The target is a cupin domain-containing protein from Myxococcota.

Target sequence: MPDQIDDIVALSPDVHSVLFENAAIRVLKVAVKPGAKVPMHTNPENINYVLKPGTLRLINPDQSFVDVSVSEGQVIPAPVGKHAVENVGETEVQTICIELKA

Starting binder: MSLEDFFSEEELKIIARIMELFSKLPKDGPNFKDEFIEAASELPNPRFAEFFIEVYERLAKRNKEKKS

This is the structural model for those sequences.
Amino acid sequence: MPDQIDDIVALSPDVHSVLFENAAIRVLKVAVKPGAKVPMHTNPENINYVLKPGTLRLINPDQSFVDVSVSEGQVIPAPVGKHAVENVGETEVQTICIELKA
Amino acid sequence: MSLEDFFSEEELKIIARIMELFSKLPKDGPNFKDEFIEAASELPNPRFAEFFIEVYERLAKRNKEKKS
């Protein structure tokens, strides 16, 4: 089997809350406070719309990382992938995230 | 957390219509794409409209790939 998808709402309930869910999608409100960390997890394919900007560190399983600055109104599609996330900026990053199901 | 902090009442009504269209998936009749794009295009912010259109296009692609 390929990578198992984690339930990020269960793993990180302080960051993710569910706005809508059906058989096709799950819509999340994401709010990552400065210094907050989301543990290593595997996401389904998803798209984020940035509500509040900031800088997130995306940490790979091998512990390498990239810092990504996201801007208000940015549309960020992402494939199935595994990472941890840390807000390394000084502002709370907020997005609407839509996870694609089957 | 609440979307009301980020969107006007008019925008929230359009978002609600878009969510209603999403609730009909995976059933997409011949005019569903046009109806979805029309609803998303009513949003005053074109970047936000693109967000929903990107979601729809990726869902449509996944559905085609699963028919085998």

Every structure here is modeled, and every statement about binding is a prediction from those models, not a measurement.

The first candidate changes F to I at position 51 of the starting binder, our initial baseline. This helix 3 phenylalanine rests against the target's I47, N48, Y49, V75, I96 and I98. The result is a far poorer predicted binder, with no reliable bound arrangement. Isoleucine is hydrophobic too, but its shorter, branched shape probably cannot cover this broad patch of sheet as a flat ring does.

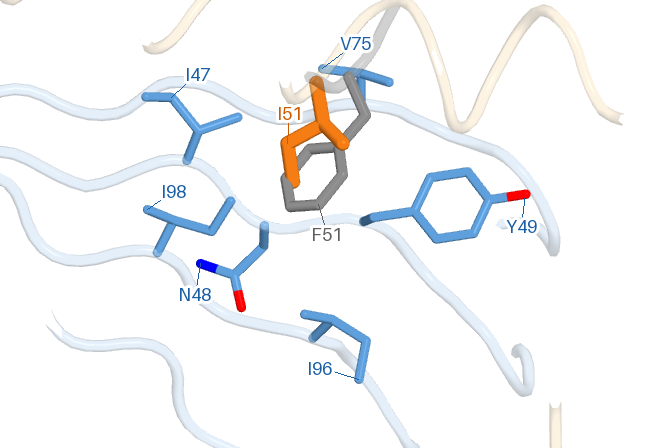
F to I at position 51, with the old side chain gray, the new one orange, and target residues including I47, Y49 and I96 blue. The close-ups each come from a single predicted structure, whose polar contacts are dashed; the text counts only contacts that most of the models share.

Next comes K to A at position 66, where the helix 3 lysine touches the target's terminal A102 and hydrogen-bonds to its backbone. The edit is predicted to be harmless. Alanine makes no lasting contact, so the lysine's interactions seem to contribute little. With nothing gained, the baseline keeps K66.

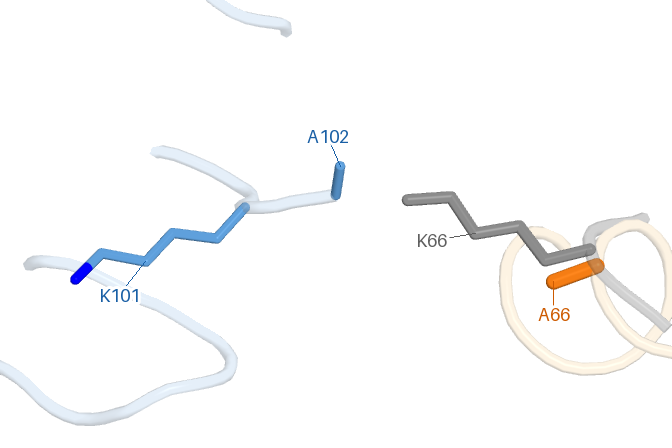
K to A at position 66, with target K101 and A102.

N to F at position 45 replaces a loop residue that hydrogen-bonds to target Y49. This candidate is a poorer predicted binder. The ring only grazes Y49, and other contacts go too: binder F6 with target K52, binder F7 with target L51, and the backbone hydrogen bond from binder F22 to target N22. The asparagine may help seat the binder as a whole.

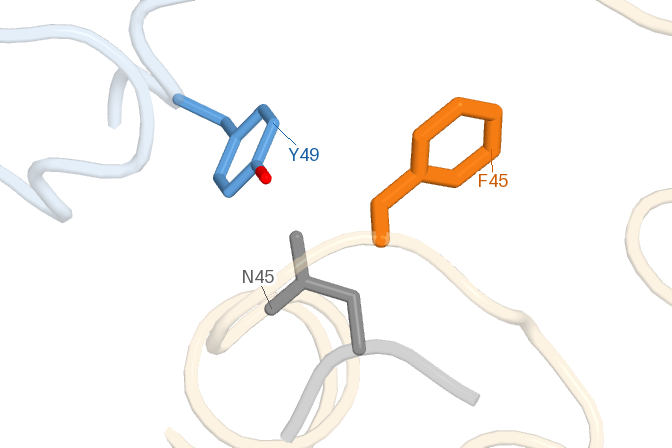
N to F at position 45, with target Y49.

In helix 1, F to S at position 22 alters a residue that lies against target I25 and makes that backbone bond to target N22. The prediction is that this is harmful. Serine hydrogen-bonds to N22 but gives up I25, while binder E54 loses target I47. Lost hydrophobic packing is the likely cost.

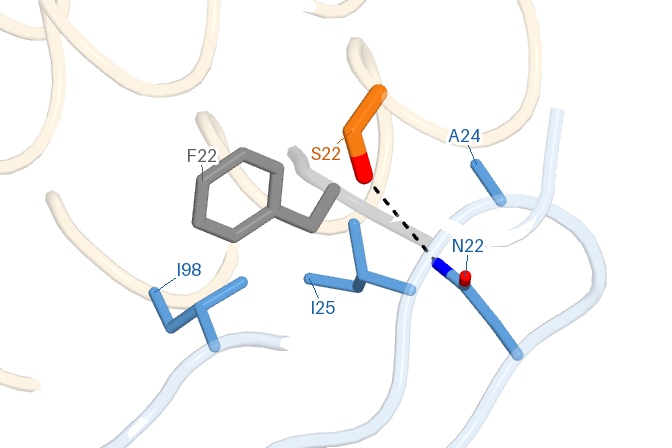
F to S at position 22, with target N22, A24, I25 and I98.

F to Y at position 51 adds a hydroxyl to the ring that covers the target patch around I47, Y49 and I96. It gives a far poorer predicted binder that cannot be placed on the target with confidence. The hydroxyl plausibly lacks room or a hydrogen-bonding partner. Taken with the isoleucine result, this suggests a site selective for both shape and nonpolar character.

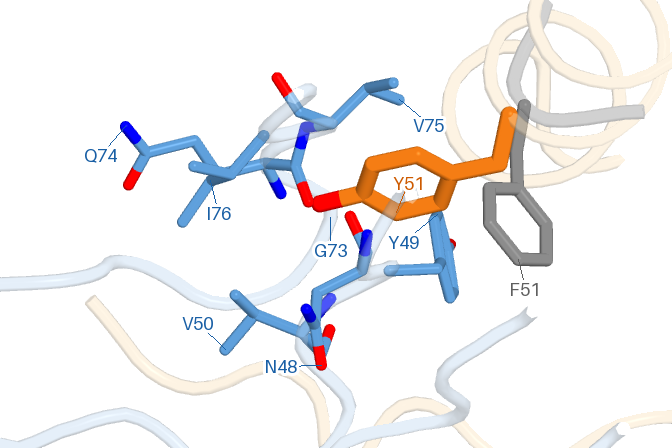
F to Y at position 51, overlaid on the baseline pose, with target residues including N48, Y49 and V75.

Another candidate changes F to L at position 22, again replacing the ring beside target I25 and N22. This one is a better predicted binder and becomes the baseline. Leucine keeps both the I25 contact and the backbone bond to N22, although binder F52 loses target I98. The contacts alone do not explain the gain. Given the serine result, the position seems to need a hydrophobic side chain, and leucine may simply fit more easily.

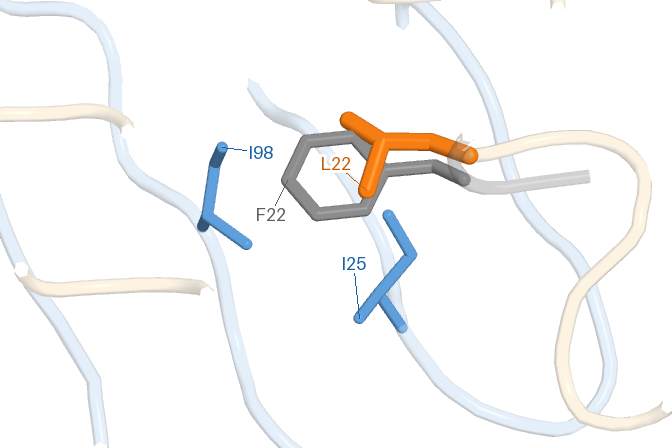
F to L at position 22, with target I25 and I98.

Two edits now come together: S to Y at position 23 and F to Y at position 48. In the baseline, S23 in helix 1 touches target F20, and F48 in helix 3 touches target Y49 and I96. The pair is predicted to be very harmful, leaving no trustworthy pose. Crowding at 23 or a buried hydroxyl at 48 could be responsible, but neither edit is tested alone.

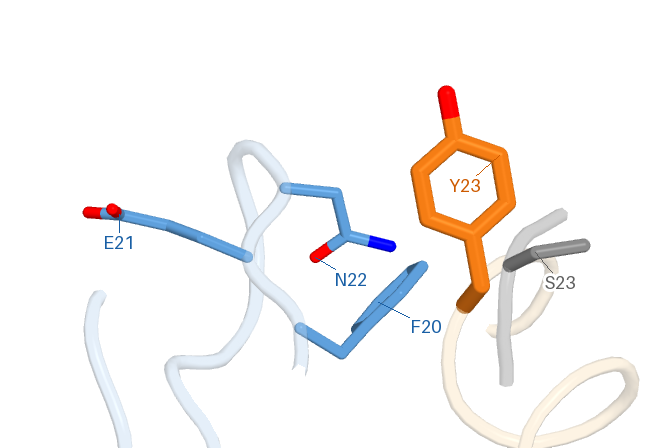
S to Y at position 23, overlaid on the baseline pose, with target F20, E21 and N22.

L to E at position 59 swaps out a helix 3 leucine that sits against target I25 and L100. A far poorer predicted binder results, and the model finds no convincing complex. Burying a carboxylate against these aliphatic side chains would probably strip away its water without offering a compensating partner.

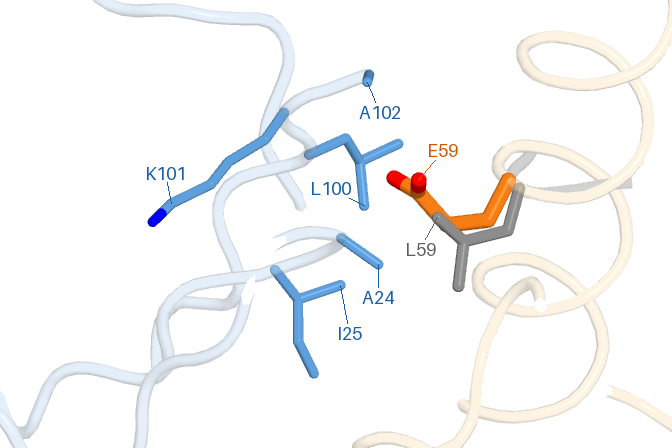
L to E at position 59, overlaid on the baseline pose, with target residues including I25 and L100.

In the loop after helix 1, L to S at position 25 replaces a residue that touches target A24 and bonds through its backbone to target N22. The edit is predicted to be harmful. Serine holds neither contact, and the interface rearranges: binder S23 moves from target F20 to N22, binder E50 loses target V75, and binder M19 and F52 pick up target V27 and I98, respectively. Leucine probably anchors the loop where its backbone can bond.

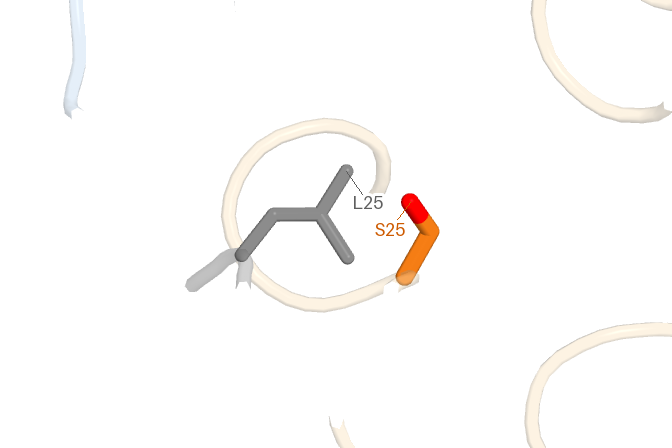
L to S at position 25, with the old binder overlaid on the new pose and no target residue near enough to draw.

The next candidate combines L to S at position 25 with R to W at position 62. The leucine contacts target N22 and A24, while the helix 3 arginine forms a salt bridge with target E45, touches L100 and hydrogen-bonds to the K101 backbone. Together they make a far poorer predicted binder. Binder S25 again disengages, and W62 touches only target A102. Since the serine alone is less damaging, losing the arginine's interactions likely adds to the harm.

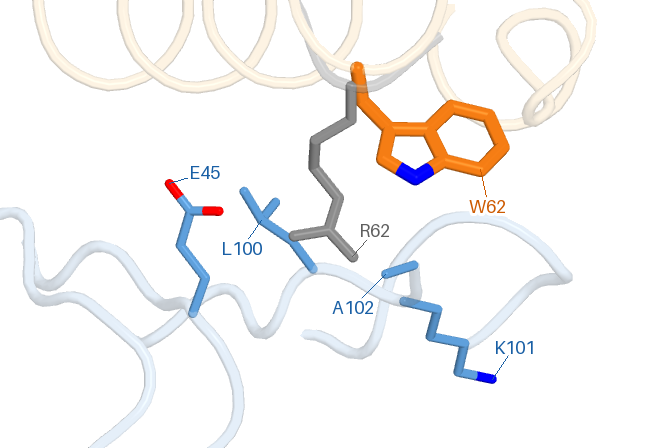
R to W at position 62, with target E45, L100, K101 and A102.

At the binder's N-terminus, M to F at position 1 replaces a loop residue that only brushes target K29. Predicted binding is essentially unchanged, and the baseline stays. The phenylalanine bonds through its backbone to K29 and lies against target K29, A31, L51, Q94 and I96. However, binder F7 and F48 both lose I96, so the new packing may merely replace existing packing.

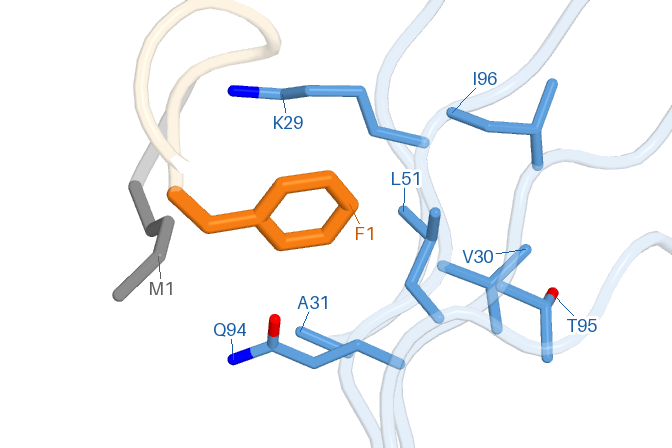
M to F at position 1, with target residues including K29, L51, Q94 and I96.

M to E at position 1 puts an acid in place of the same methionine at the edge of target K29. This is predicted to be helpful, and it joins L22 in the baseline. The glutamate makes a backbone hydrogen bond to K29 and a salt bridge with target K52, though it also sits near the negatively charged target E92. Phenylalanine makes the backbone bond too, so the salt bridge is the likelier source of the gain.

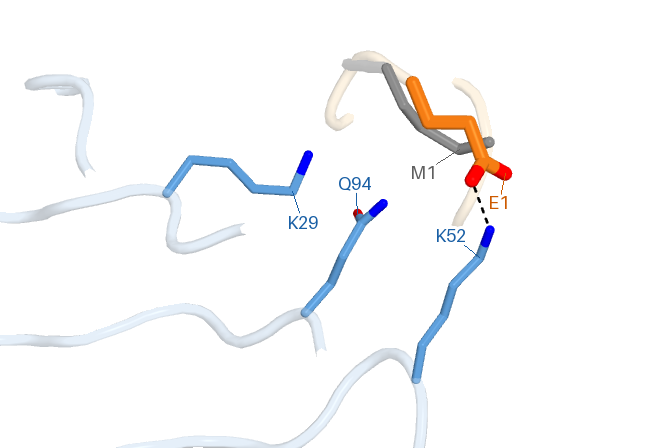
M to E at position 1, with target K29, K52 and Q94.

K to E at position 27 reverses the charge of a loop residue with no stable target contact. The candidate is neither a better nor a poorer predicted binder and is not kept. Glutamate also stays clear of the target, which probably explains the indifference, despite small contact shifts at binder R58 and R62.

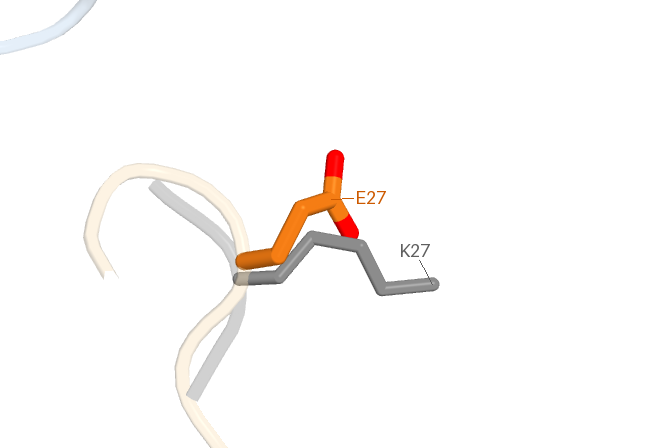
K to E at position 27, with no target residue near enough to draw.

L to I at position 25 puts an isomer in place of the leucine that contacts target A24 and N22. It yields a poorer predicted binder. Isoleucine hardly reaches A24, the backbone bond to N22 disappears, and binder E50 again loses target V75. Serine also loses that bond, so the loop appears to depend on leucine's particular shape as well as its hydrophobicity.

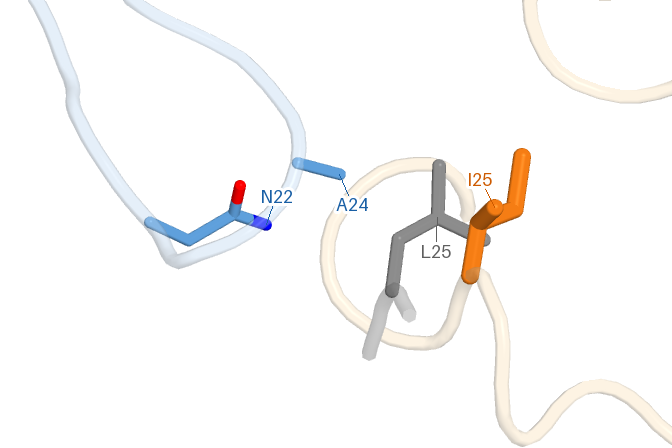
L to I at position 25, with target N22 and A24.

Helix 3 then takes two edits, F to L at position 48 and E to L at position 54. The phenylalanine touches target Y49 and I96, and the glutamate touches target I47. This candidate is a better predicted binder, and both edits enter the baseline. Binder L48 keeps only Y49, while L54 covers I47 and reaches target P77, which binder R58 gives up. Binder R47 and K66 gain hydrogen bonds to the backbones of target E72 and A102, and binder E1 is no longer close to target E92. Leucine plausibly suits the nonpolar I47 and P77 better than glutamate does, but the credit cannot be assigned to either edit.

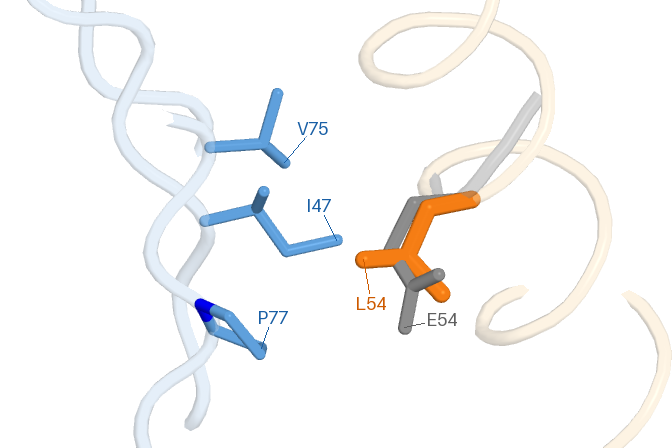
E to L at position 54, with target I47, V75 and P77.

F to L at position 7 changes a loop residue that spans target Y49, L51 and I96. The edit is predicted to be harmful. Leucine makes no consistent target contact, probably because it lacks the ring's reach. Binder E1 also ends up near target E92 again, and binder P26 loses target A23.

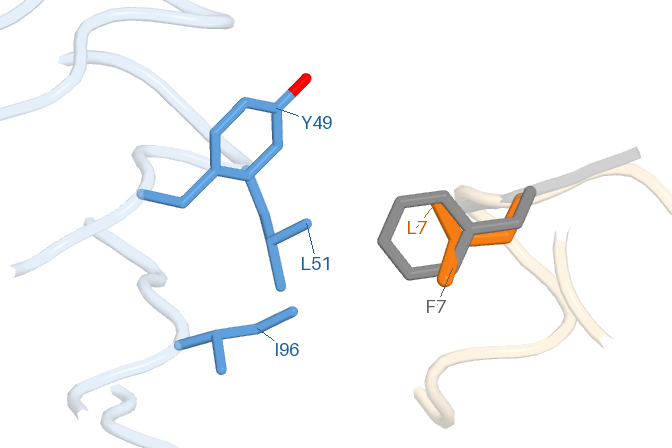
F to L at position 7, with target Y49, L51 and I96.

A to M at position 16 lengthens a helix 1 side chain that does not engage the target. The predicted effect is neutral, so the baseline keeps alanine. Methionine finds no steady partner either, suggesting that this position lies outside the interface.

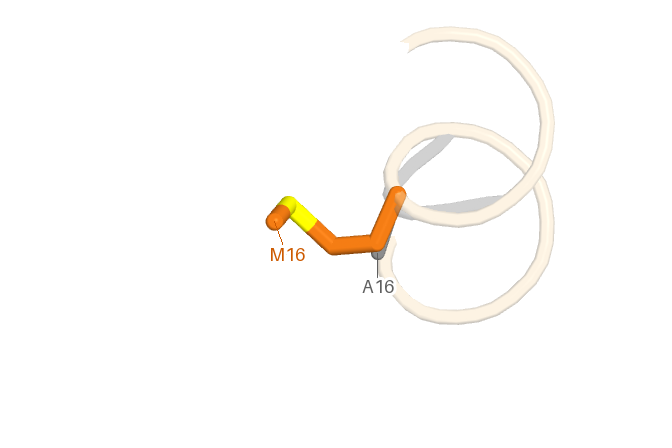
A to M at position 16, with no target residue near enough to draw.

With R to A at position 47, the residue replaced is a helix 3 arginine that touches target G73 and hydrogen-bonds to the E72 backbone. This is predicted to be harmless, though it is not carried forward. Alanine just skims target Y49, G73 and V75. The lost bond may be worth little because water can readily replace it.

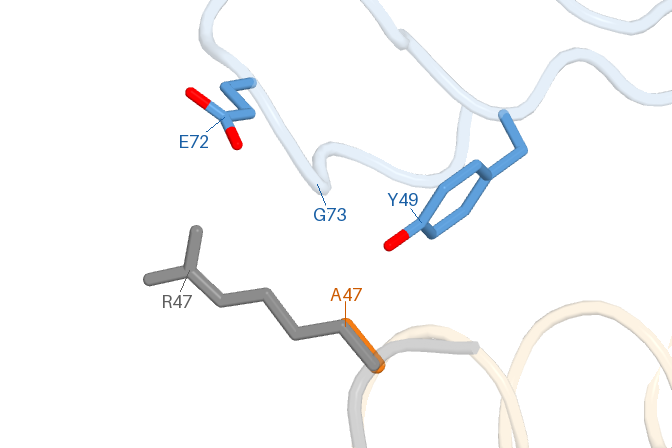
R to A at position 47, with target Y49, E72 and G73.

K to A at position 66 returns on the current baseline, where the lysine again touches target A102 and bonds to its backbone. Predicted binding stays about level, and the baseline stands. Alanine loses both interactions, reinforcing the impression that they are dispensable.

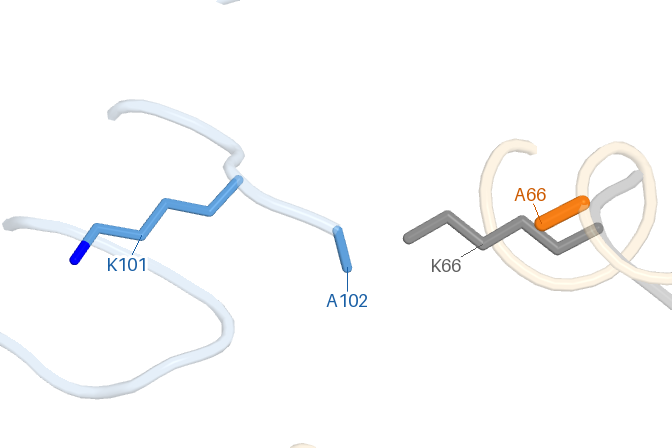
K to A at position 66, with target K101 and A102.

The best design overall is a far better predicted binder than the start, with a confidently modeled interface. It carries M to E at position 1, F to L at positions 22 and 48, and E to L at position 54.

Final binder: ESLEDFFSEEELKIIARIMELLSKLPKDGPNFKDEFIEAASELPNPRLAEFFILVYERLAKRNKEKKS

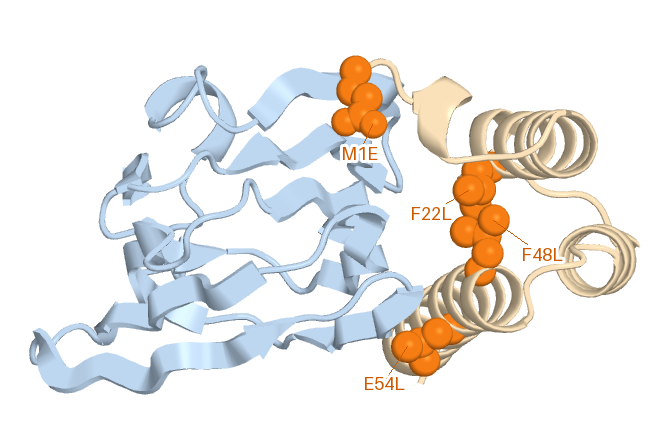
The whole final complex, with the target pale blue, the binder pale orange, and side chains that differ from the start as orange spheres.

For this target, the predictions favor a closely fitted hydrophobic center. On the binder, that means F51 over the target's I47, Y49, V75, I96 and I98, F7 reaching target Y49, L51 and I96, and a nonpolar L59 against target I25 and L100. Leucine is the best residue tried at binder positions 22 and 25, where it combines packing with backbone bonds to target N22. Leucines at binder positions 48 and 54 are favored as a pair.

Around that center, the predictions favor matched polar partners: binder E1 with target K52, binder N45 with target Y49, and probably binder R62 with target E45. Binder positions 16, 27, 47 and 66 tolerate the edits tried. The changes to avoid are isoleucine or tyrosine at 51, an acid at 59, serine at 22, serine or isoleucine at 25, leucine at 7, phenylalanine at 45, paired tyrosines at 23 and 48, and likely tryptophan at 62. Even a conservative swap needs judging by its site, since F to L is predicted to be helpful at position 22 and harmful at position 7.